# Recognition of a DUF4382 Domain by an Antibody Fv: A Case Study in Interface Chemistry

The target was a DUF4382 domain-containing protein from Bacteria; the binder was an antibody Fv, a paired heavy-chain and light-chain variable domain. Structures and binding outcomes alike were computed, not measured, and only experiment could confirm them.

Target sequence: MHLDFAVVSDYALVDQAGKISVLGIFQHIWVQQFPAMHPRLHLVLRLKGKRTEIGEHGVQIHLADEQGIEILGGSGQVSFAEPPAGVVDIEAAAILVFDVPFPHPGLYRFQITIDGEEKATVPITVSQVPAGGGGGGGREQQTPLN
Starting design: VH: EVQLQQSGPELVQPGASVKISCKTSGYTLTDYQMHWVKQSHGKSLEWIGGIDINNTLTSYKQSFKDKATLTVDKSSSTAYMELNSLTSEDSAVYYCATSSIDYWGQGTLVTVSA VL: DILLTQSPAILSVSPGERVSFSCRASQSIYMMLHWFQQRINGSPRLLIEYASELASGIPSRFSGSGSGTDFTLTINSVESEDIADYYCQQKFIFPMTFGSGTKLEIK

Here is the predicted structure of the unmutated complex.
Amino acid sequence: MHLDFAVVSDYALVDQAGKISVLGIFQHIWVQQFPAMHPRLHLVLRLKGKRTEIGEHGVQIHLADEQGIEILGGSGQVSFAEPPAGVVDIEAAAILVFDVPFPHPGLYRFQITIDGEEKATVPITVSQVPAGGGGGGGREQQTPLN
Amino acid sequence: EVQLQQSGPELVQPGASVKISCKTSGYTLTDYQMHWVKQSHGKSLEWIGGIDINNTLTSYKQSFKDKATLTVDKSSSTAYMELNSLTSEDSAVYYCATSSIDYWGQGTLVTVSA
Amino acid sequence: DILLTQSPAILSVSPGERVSFSCRASQSIYMMLHWFQQRINGSPRLLIEYASELASGIPSRFSGSGSGTDFTLTINSVESEDIADYYCQQKFIFPMTFGSGTKLEIK
Repeated sequence: MHLDFAVVSDYALVDQAGKISVLGIFQHIWVQQFPAMHPRLHLVLRLKGKRTEIGEHGVQIHLADEQGIEILGGSGQVSFAEPPAGVVDIEAAAILVFDVPFPHPGLYRFQITIDGEEKATVPITVSQVPAGGGGGGGREQQTPLN
Repeated sequence: EVQLQQSGPELVQPGASVKISCKTSGYTLTDYQMHWVKQSHGKSLEWIGGIDINNTLTSYKQSFKDKATLTVDKSSSTAYMELNSLTSEDSAVYYCATSSIDYWGQGTLVTVSA
Repeated sequence: DILLTQSPAILSVSPGERVSFSCRASQSIYMMLHWFQQRINGSPRLLIEYASELASGIPSRFSGSGSGTDFTLTINSVESEDIADYYCQQKFIFPMTFGSGTKLEIK
């Protein structure tokens, strides 16, 4: 079993056909002051596996700062359901929503462990906006391509 | 506006199981987690566990791992909690709540007759 | 697990008085504390999120303050509809935990 991708975003959903939509993928947050809080941060996971992996698998998710100090964490189980007839590989999606405190600027990392094995690390950089900037804490960081 | 409608009160015998439903209406639920909370005798609230609406990830408080089973039926926008091997200590009001704990169901009273 | 200690267990005040509810966390939770109201036979209702942010539709007589380990909910002028139990809550570190509650009684 492996993670096909793991990202942080503004929004995500899985439709009735099982297709994943992810809106506003980011790796950078600008806040007005610290400590800050980013409400409803989406962590989106797409898992892939073989039919022999149908069932439950242990998961641990931890967010830590650059010094390794844990900000939040938890454990649970991920389930692969039986796929439709004729489908060889199985996939699942998990959308996790967190209210995340950021005590200080710097690099933070989500660490995702499945069945005791690290599968992904998702970085987030958090910076203070320059004086006179607008907006509240927890700013979306999509930079326009133009 | 999000609304959570729970199934009605249950009177059950010790050793039985009960399955509580929580149906969500209003805005879409495809990206929501559902949480379940126990309140004994109108006292402290205790988190039981949570499940993502896509039925992929579950998490339980350790004391409820062998007591509660959480599931979701996406097609009906309904979350379920099953409580097994009921005892008098399981008599309580049980709530479902959204991922931010800002919307709550009306509660389901479970009474386990001694 | 993060223990939330609420005091006192019961507050009895006259209408129009200012009242304050205390919540202490067993470790720093920054500003990640929320306050709920539960009227008799009702579900919990969010009042304050992130220690000091008033939830939508909540009267301005409610306010919250504090950070780290010590938090306060305040009602500037108590009204009869404020008769309820009040709980603090954190979801910063799982498992989520709630305080034992403070009952507000009107004279």

Residues are numbered sequentially along each chain. The site was mostly strand surface, with greasy patches, exposed backbone and one acidic residue, D99. In the starting model, heavy-chain CDR-H2 lay along the strands: N54 packed against target V14, L57 against V78 and L96, and T56, T58 and S59 hydrogen-bonded to the target's backbone. The light chain covered M37, I71 and P101 with Y30, M31, M32, Y50 and F92, while K91 formed a salt bridge with D99.

1. The first candidate combined heavy-chain D31N + N55A + L57F. D31, in CDR-H1, had no steady target contact; N55, in CDR-H2, only grazed S79; L57 packed on V78 and L96. The candidate was predicted to bind far more tightly than the start and became the best design so far. N31 packed on I95, its side chain hydrogen-bonded to the backbone of A12, and its own backbone hydrogen-bonded to R40. F57 packed on V59, G76 and L96, while A55 changed little. The new polar and aromatic contacts probably helped, but the swaps were not separated.

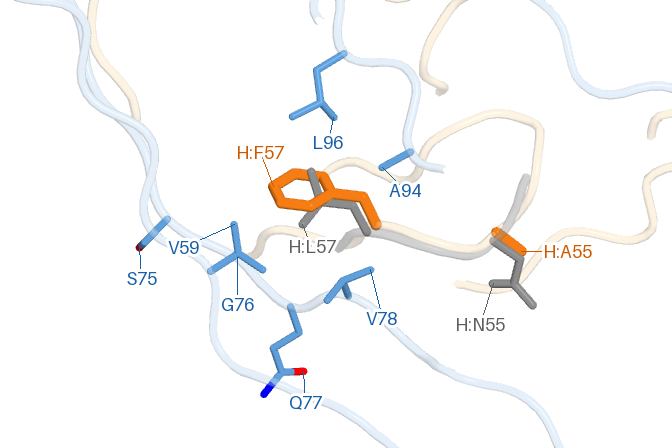
Heavy-chain L57F and N55A near target V59, G76, V78 and L96, with old side chains gray, new ones orange and target residues blue. Here and below, any dashes link polar atoms that lie close in one sampled model; the discussion ignores those that don't recur across predictions.

2. The next candidate carried one swap, heavy-chain D52K in CDR-H2. D52 made only marginal contact with target I95. The candidate fell far behind in the prediction, so the best design so far stayed in place. K52 was not placed with confidence, so the contacts could not explain the loss; the reversal of charge may have been unfavorable.

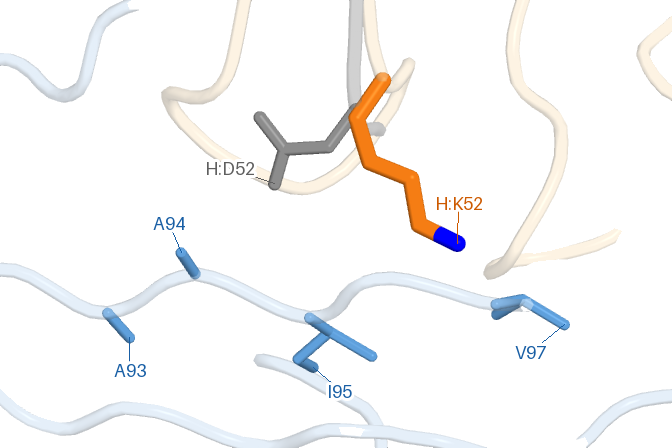
Heavy-chain D52K beside target A93, A94, I95 and V97.

3. Heavy-chain T56G was joined to light-chain M32I + F92L. T56 shared a backbone-to-backbone hydrogen bond with target S79, and its side chain hydrogen-bonded to the backbone of A93 and packed on A93 and A94. M32, in CDR-L1, packed on M37, D99 and P101; F92, in CDR-L3, on I71 and P101. Predicted binding was about level, and the candidate was not carried forward. I32 kept its predecessor's contacts and L92 packed on L72 and P101, but G56 lost both hydrogen bonds and merely grazed Q77. That loss may have offset gains elsewhere.

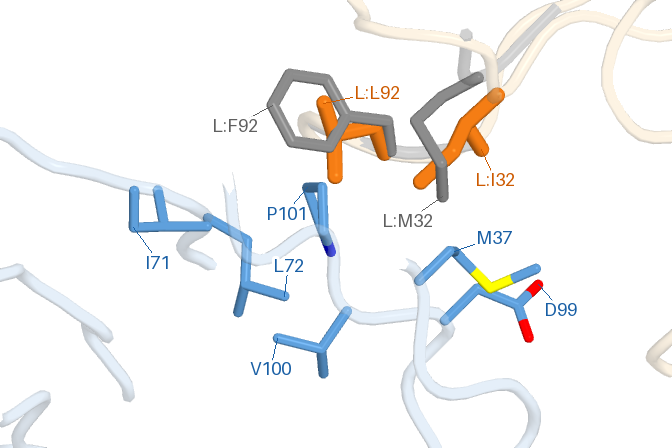
Light-chain M32I and F92L around target M37, I71, L72, D99 and P101.

4. Light-chain M32I was then tried alone, replacing the side chain that packed on target M37, D99 and P101. The modelled interface improved plainly, and this candidate became the best design so far. I32 touched the same three residues, so its own contacts did not explain the gain. Nearby, light-chain Y50 added packing on P39 and a hydrogen bond to R40, which may have contributed, although heavy-chain N31 lost its backbone bond to R40.

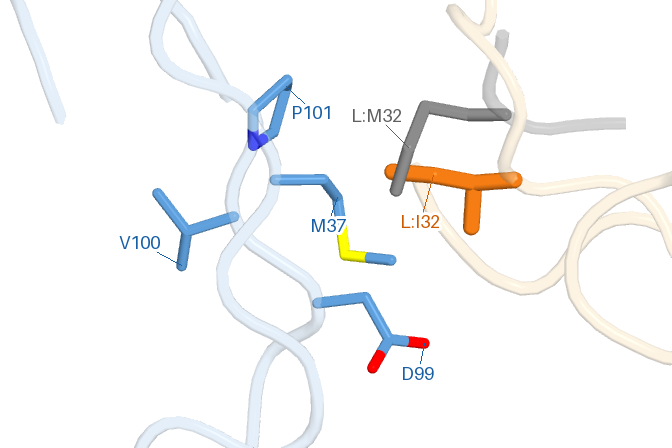
Light-chain M32I facing target M37, D99, V100 and P101.

5. Heavy-chain F57I exchanged an aromatic side chain for a branched aliphatic one. F57 packed on target G76 and L96. The candidate was predicted to bind more weakly and was set aside. I57 still found greasy neighbors, packing on V78, A94 and L96, but contact with G76 was gone. The flat aromatic ring probably suited this surface better.

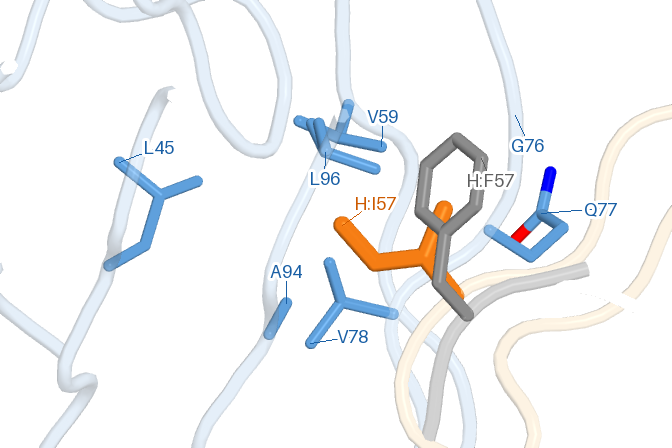
Heavy-chain F57I among target G76, V78, A94 and L96.

6. This candidate joined heavy-chain N31G + T56S to light-chain K91N. N31 packed on target Y11, L13 and I95 and hydrogen-bonded to the backbone of A12; T56 paired with the backbone of S79 and packed on A93; K91, in CDR-L3, made the salt bridge with D99. It came out behind in the prediction, leaving the best design so far unchanged. G31 had no steady contact, S56 kept only the backbone bond, and N91 just grazed D99. Losing a charge pair and a polar side chain together plausibly weakened the interface, though neither loss was isolated.

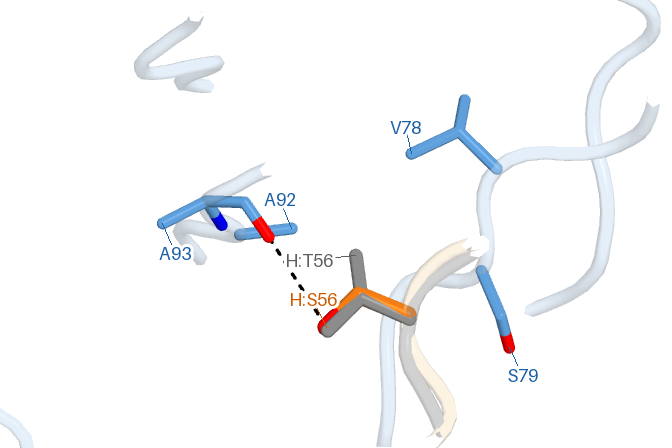
Heavy-chain T56S near target V78, S79, A92 and A93.

7. Heavy-chain T30N + T56N came together with light-chain Y30W. Heavy-chain T30 grazed target V14, T56 bonded to the backbone of S79 and packed on A93, and light-chain Y30 packed on P101 and P103. Predicted binding was essentially unchanged, so the candidate was not adopted. N30 packed on Y11, N56 regained a side-chain bond to the backbone of A93, and W30 also reached P35. The binder shifted in the model, and the added contacts brought no predicted gain; why was unclear.

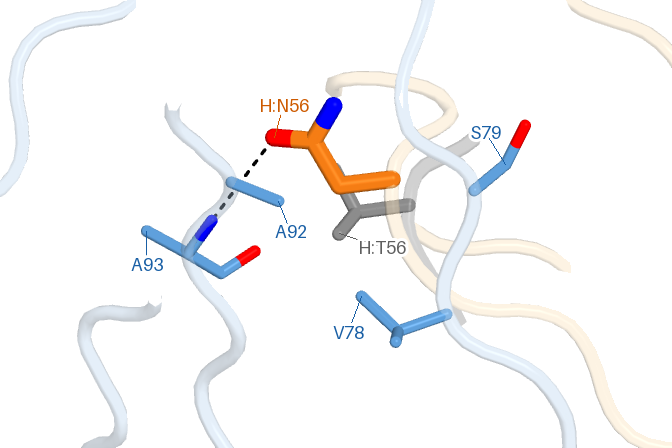
Heavy-chain T56N near target V78, S79, A92 and A93.

8. Heavy-chain Q33F + S59F were combined with light-chain Y30W. Q33 grazed target L96, S59 hydrogen-bonded to the backbone of S75, and Y30 packed on P101 and P103. The modelled interface deteriorated, and the best design so far was kept. F33 packed on L96, F59 on S75 and G76, and W30 on P35, P101 and P103. The binder shifted, however, and F57 left G76 and L96 for L47, V78 and A94. Added bulk may have disturbed the earlier fit.

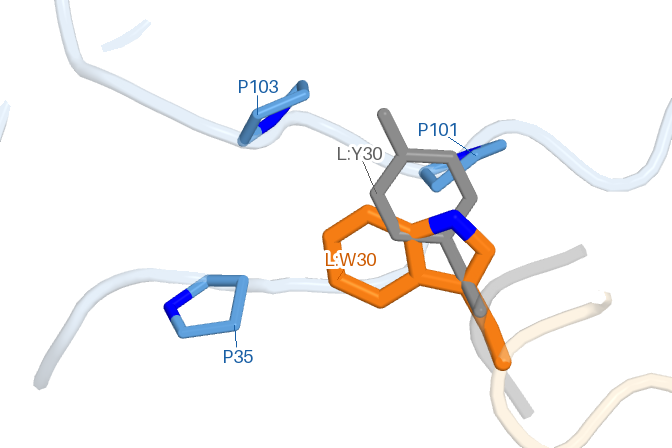
Light-chain Y30W against target P35, P101 and P103.

9. Heavy-chain D52K was tested again, now on the improved design, where D52 had no steady target contact. Once more the candidate was predicted to bind far more weakly, and it was dropped. This time K52 had a modelled hydrogen bond to the backbone of I95, so an extra contact did not rescue it. The contacts left the result unexplained, though the charge reversal remained a possible cause.

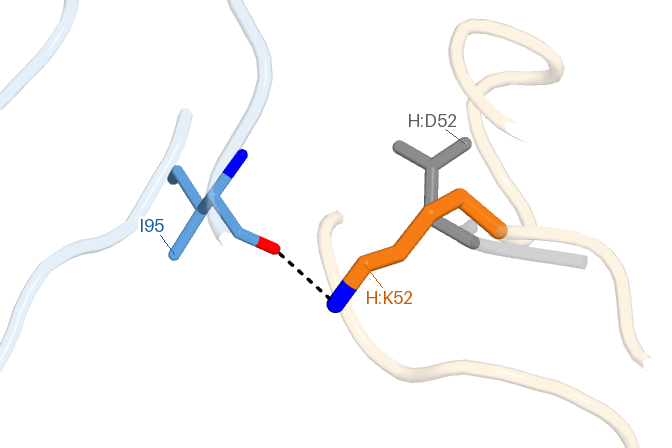
Heavy-chain D52K beside target I95.

10. Heavy-chain T56Y was paired with light-chain Y30R + F92Y. T56 bonded to the backbone of target S79 and packed on A93, Y30 packed on P101 and P103, and F92 packed on L72 and P101. The candidate landed far behind in the prediction and was rejected. Y56 kept the backbone bond and added A92, R30 still touched both prolines, and Y92 gained a hydrogen bond to the backbone of I71. Contacts were mostly kept or gained, so they did not account for the drop.

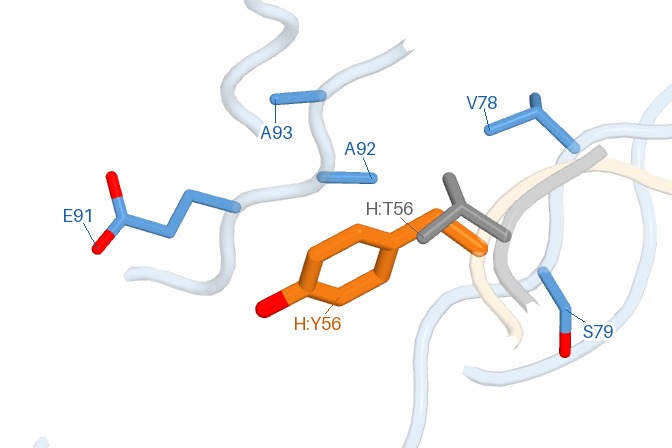
Heavy-chain T56Y near target S79, E91, A92 and A93.

11. Heavy-chain N54M + S59R were joined by light-chain Y30R. N54 packed on target V14, S59 bonded to the backbone of S75, and Y30 packed on P101 and P103. Predicted binding was again much weaker, and nothing was carried forward. M54 stayed on V14, but R59 packed on G76 without the hydrogen bond, and R30 kept only P101. Placing charged side chains against largely uncharged surface may have been costly, though the swaps were not tested singly.

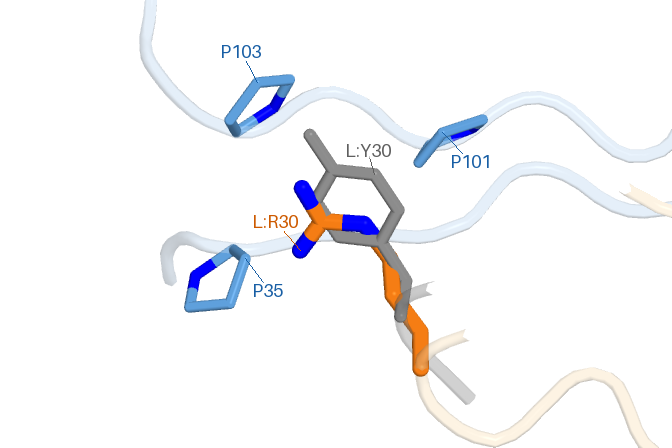
Light-chain Y30R against target P35, P101 and P103.

12. Three light-chain swaps came together: I32V + Y50G + K91E. I32 packed on target M37, D99 and P101; Y50, in CDR-L2, packed on M37, P39 and D99 and hydrogen-bonded to R40 and D99; K91 held the salt bridge with D99. The modelled interface deteriorated badly, and the best design so far stood. V32 kept only P101, G50 grazed M37, and E91 sat close to D99. Two negative charges there would be expected to repel, while Y50's contacts had also vanished; the share of each was unknown.

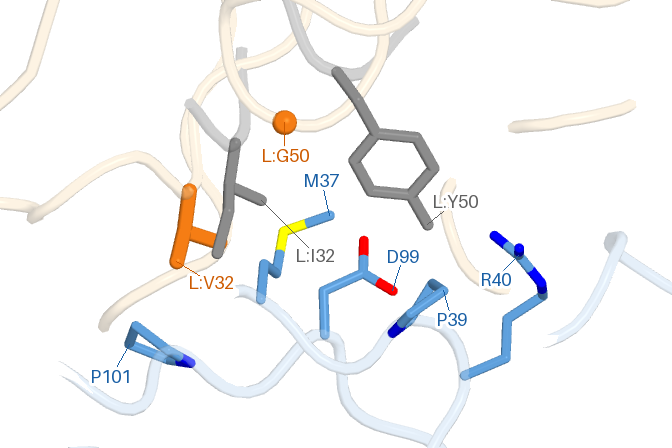
Light-chain Y50G and I32V around target M37, P39, R40, D99 and P101.

13. Heavy-chain T28D + N54F + T56S formed the next candidate. T28, in CDR-H1, had no steady target contact, N54 packed on V14, and T56 bonded to the backbone of S79 and packed on A93. Predicted binding barely differed, so the swaps were not kept. D28 remained without contact, F54 packed on V14 and G18, and S56 hydrogen-bonded to the backbones of both S79 and A93. The extra packing gave no clear predicted advantage.

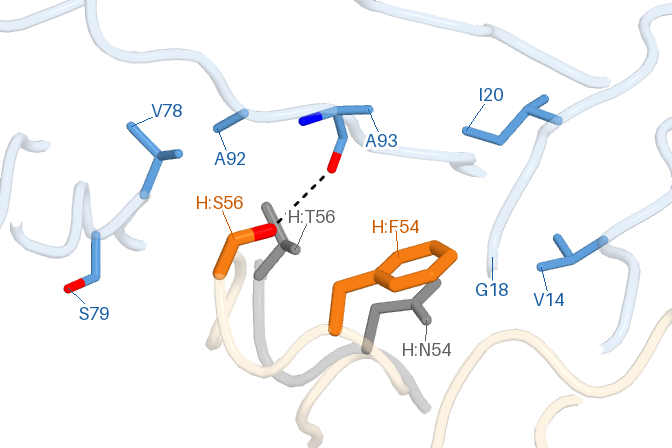
Heavy-chain T56S and N54F near target V14, G18, S79 and A93.

14. Heavy-chain F57N replaced the aromatic side chain packed on target G76 and L96 with a small polar one. The candidate was predicted to bind far more weakly and was discarded. N57 packed only on A94, and neighboring S59 lost its bond to the backbone of S75. A polar side chain was probably a poor match for this greasy patch.

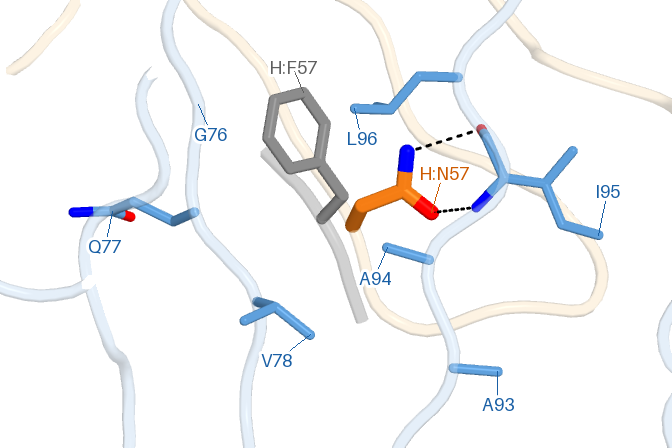
Heavy-chain F57N near target G76, A94, I95 and L96.

The best design overall was therefore the candidate from paragraph 4, carrying heavy-chain D31N, N55A and L57F and light-chain M32I. It was predicted to bind far more tightly than the start.

Final design: VH: EVQLQQSGPELVQPGASVKISCKTSGYTLTNYQMHWVKQSHGKSLEWIGGIDINATFTSYKQSFKDKATLTVDKSSSTAYMELNSLTSEDSAVYYCATSSIDYWGQGTLVTVSA VL: DILLTQSPAILSVSPGERVSFSCRASQSIYMILHWFQQRINGSPRLLIEYASELASGIPSRFSGSGSGTDFTLTINSVESEDIADYYCQQKFIFPMTFGSGTKLEIK

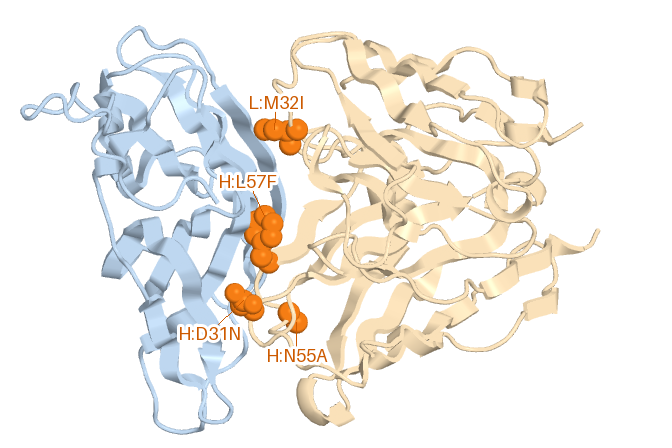
The whole final complex, with the target pale blue, the binder pale orange and the side chains that differ from the start shown as orange spheres.

What this target wants from a binder, according to the predictions, is a greasy and aromatic surface framed by well-placed polar contacts. The clearest position was heavy-chain 57: phenylalanine was favored over isoleucine, and asparagine fared much worse. Heavy-chain 52 should not become lysine, which failed in both backgrounds. At light-chain 32, isoleucine was favored over methionine; valine appeared only in a poor combination.

Other lessons are less certain because swaps came together. The predictions were consistent with a small polar residue at heavy-chain 31 and a positive charge at light-chain 91 facing target D99, where a negative one is best avoided. Light-chain Y50 looked worth keeping for its contacts with M37, P39, R40 and D99. Light-chain 30 seemed to want an aromatic residue against the prolines, since both candidates with arginine there fell far behind. Heavy-chain S59 was best left small and polar, as both bulky replacements sat in losing candidates. Heavy-chain 56 accepted serine or asparagine in some combinations without gain, and its backbone bond to S79 persisted with every replacement but glycine. More contacts alone did not ensure a better prediction.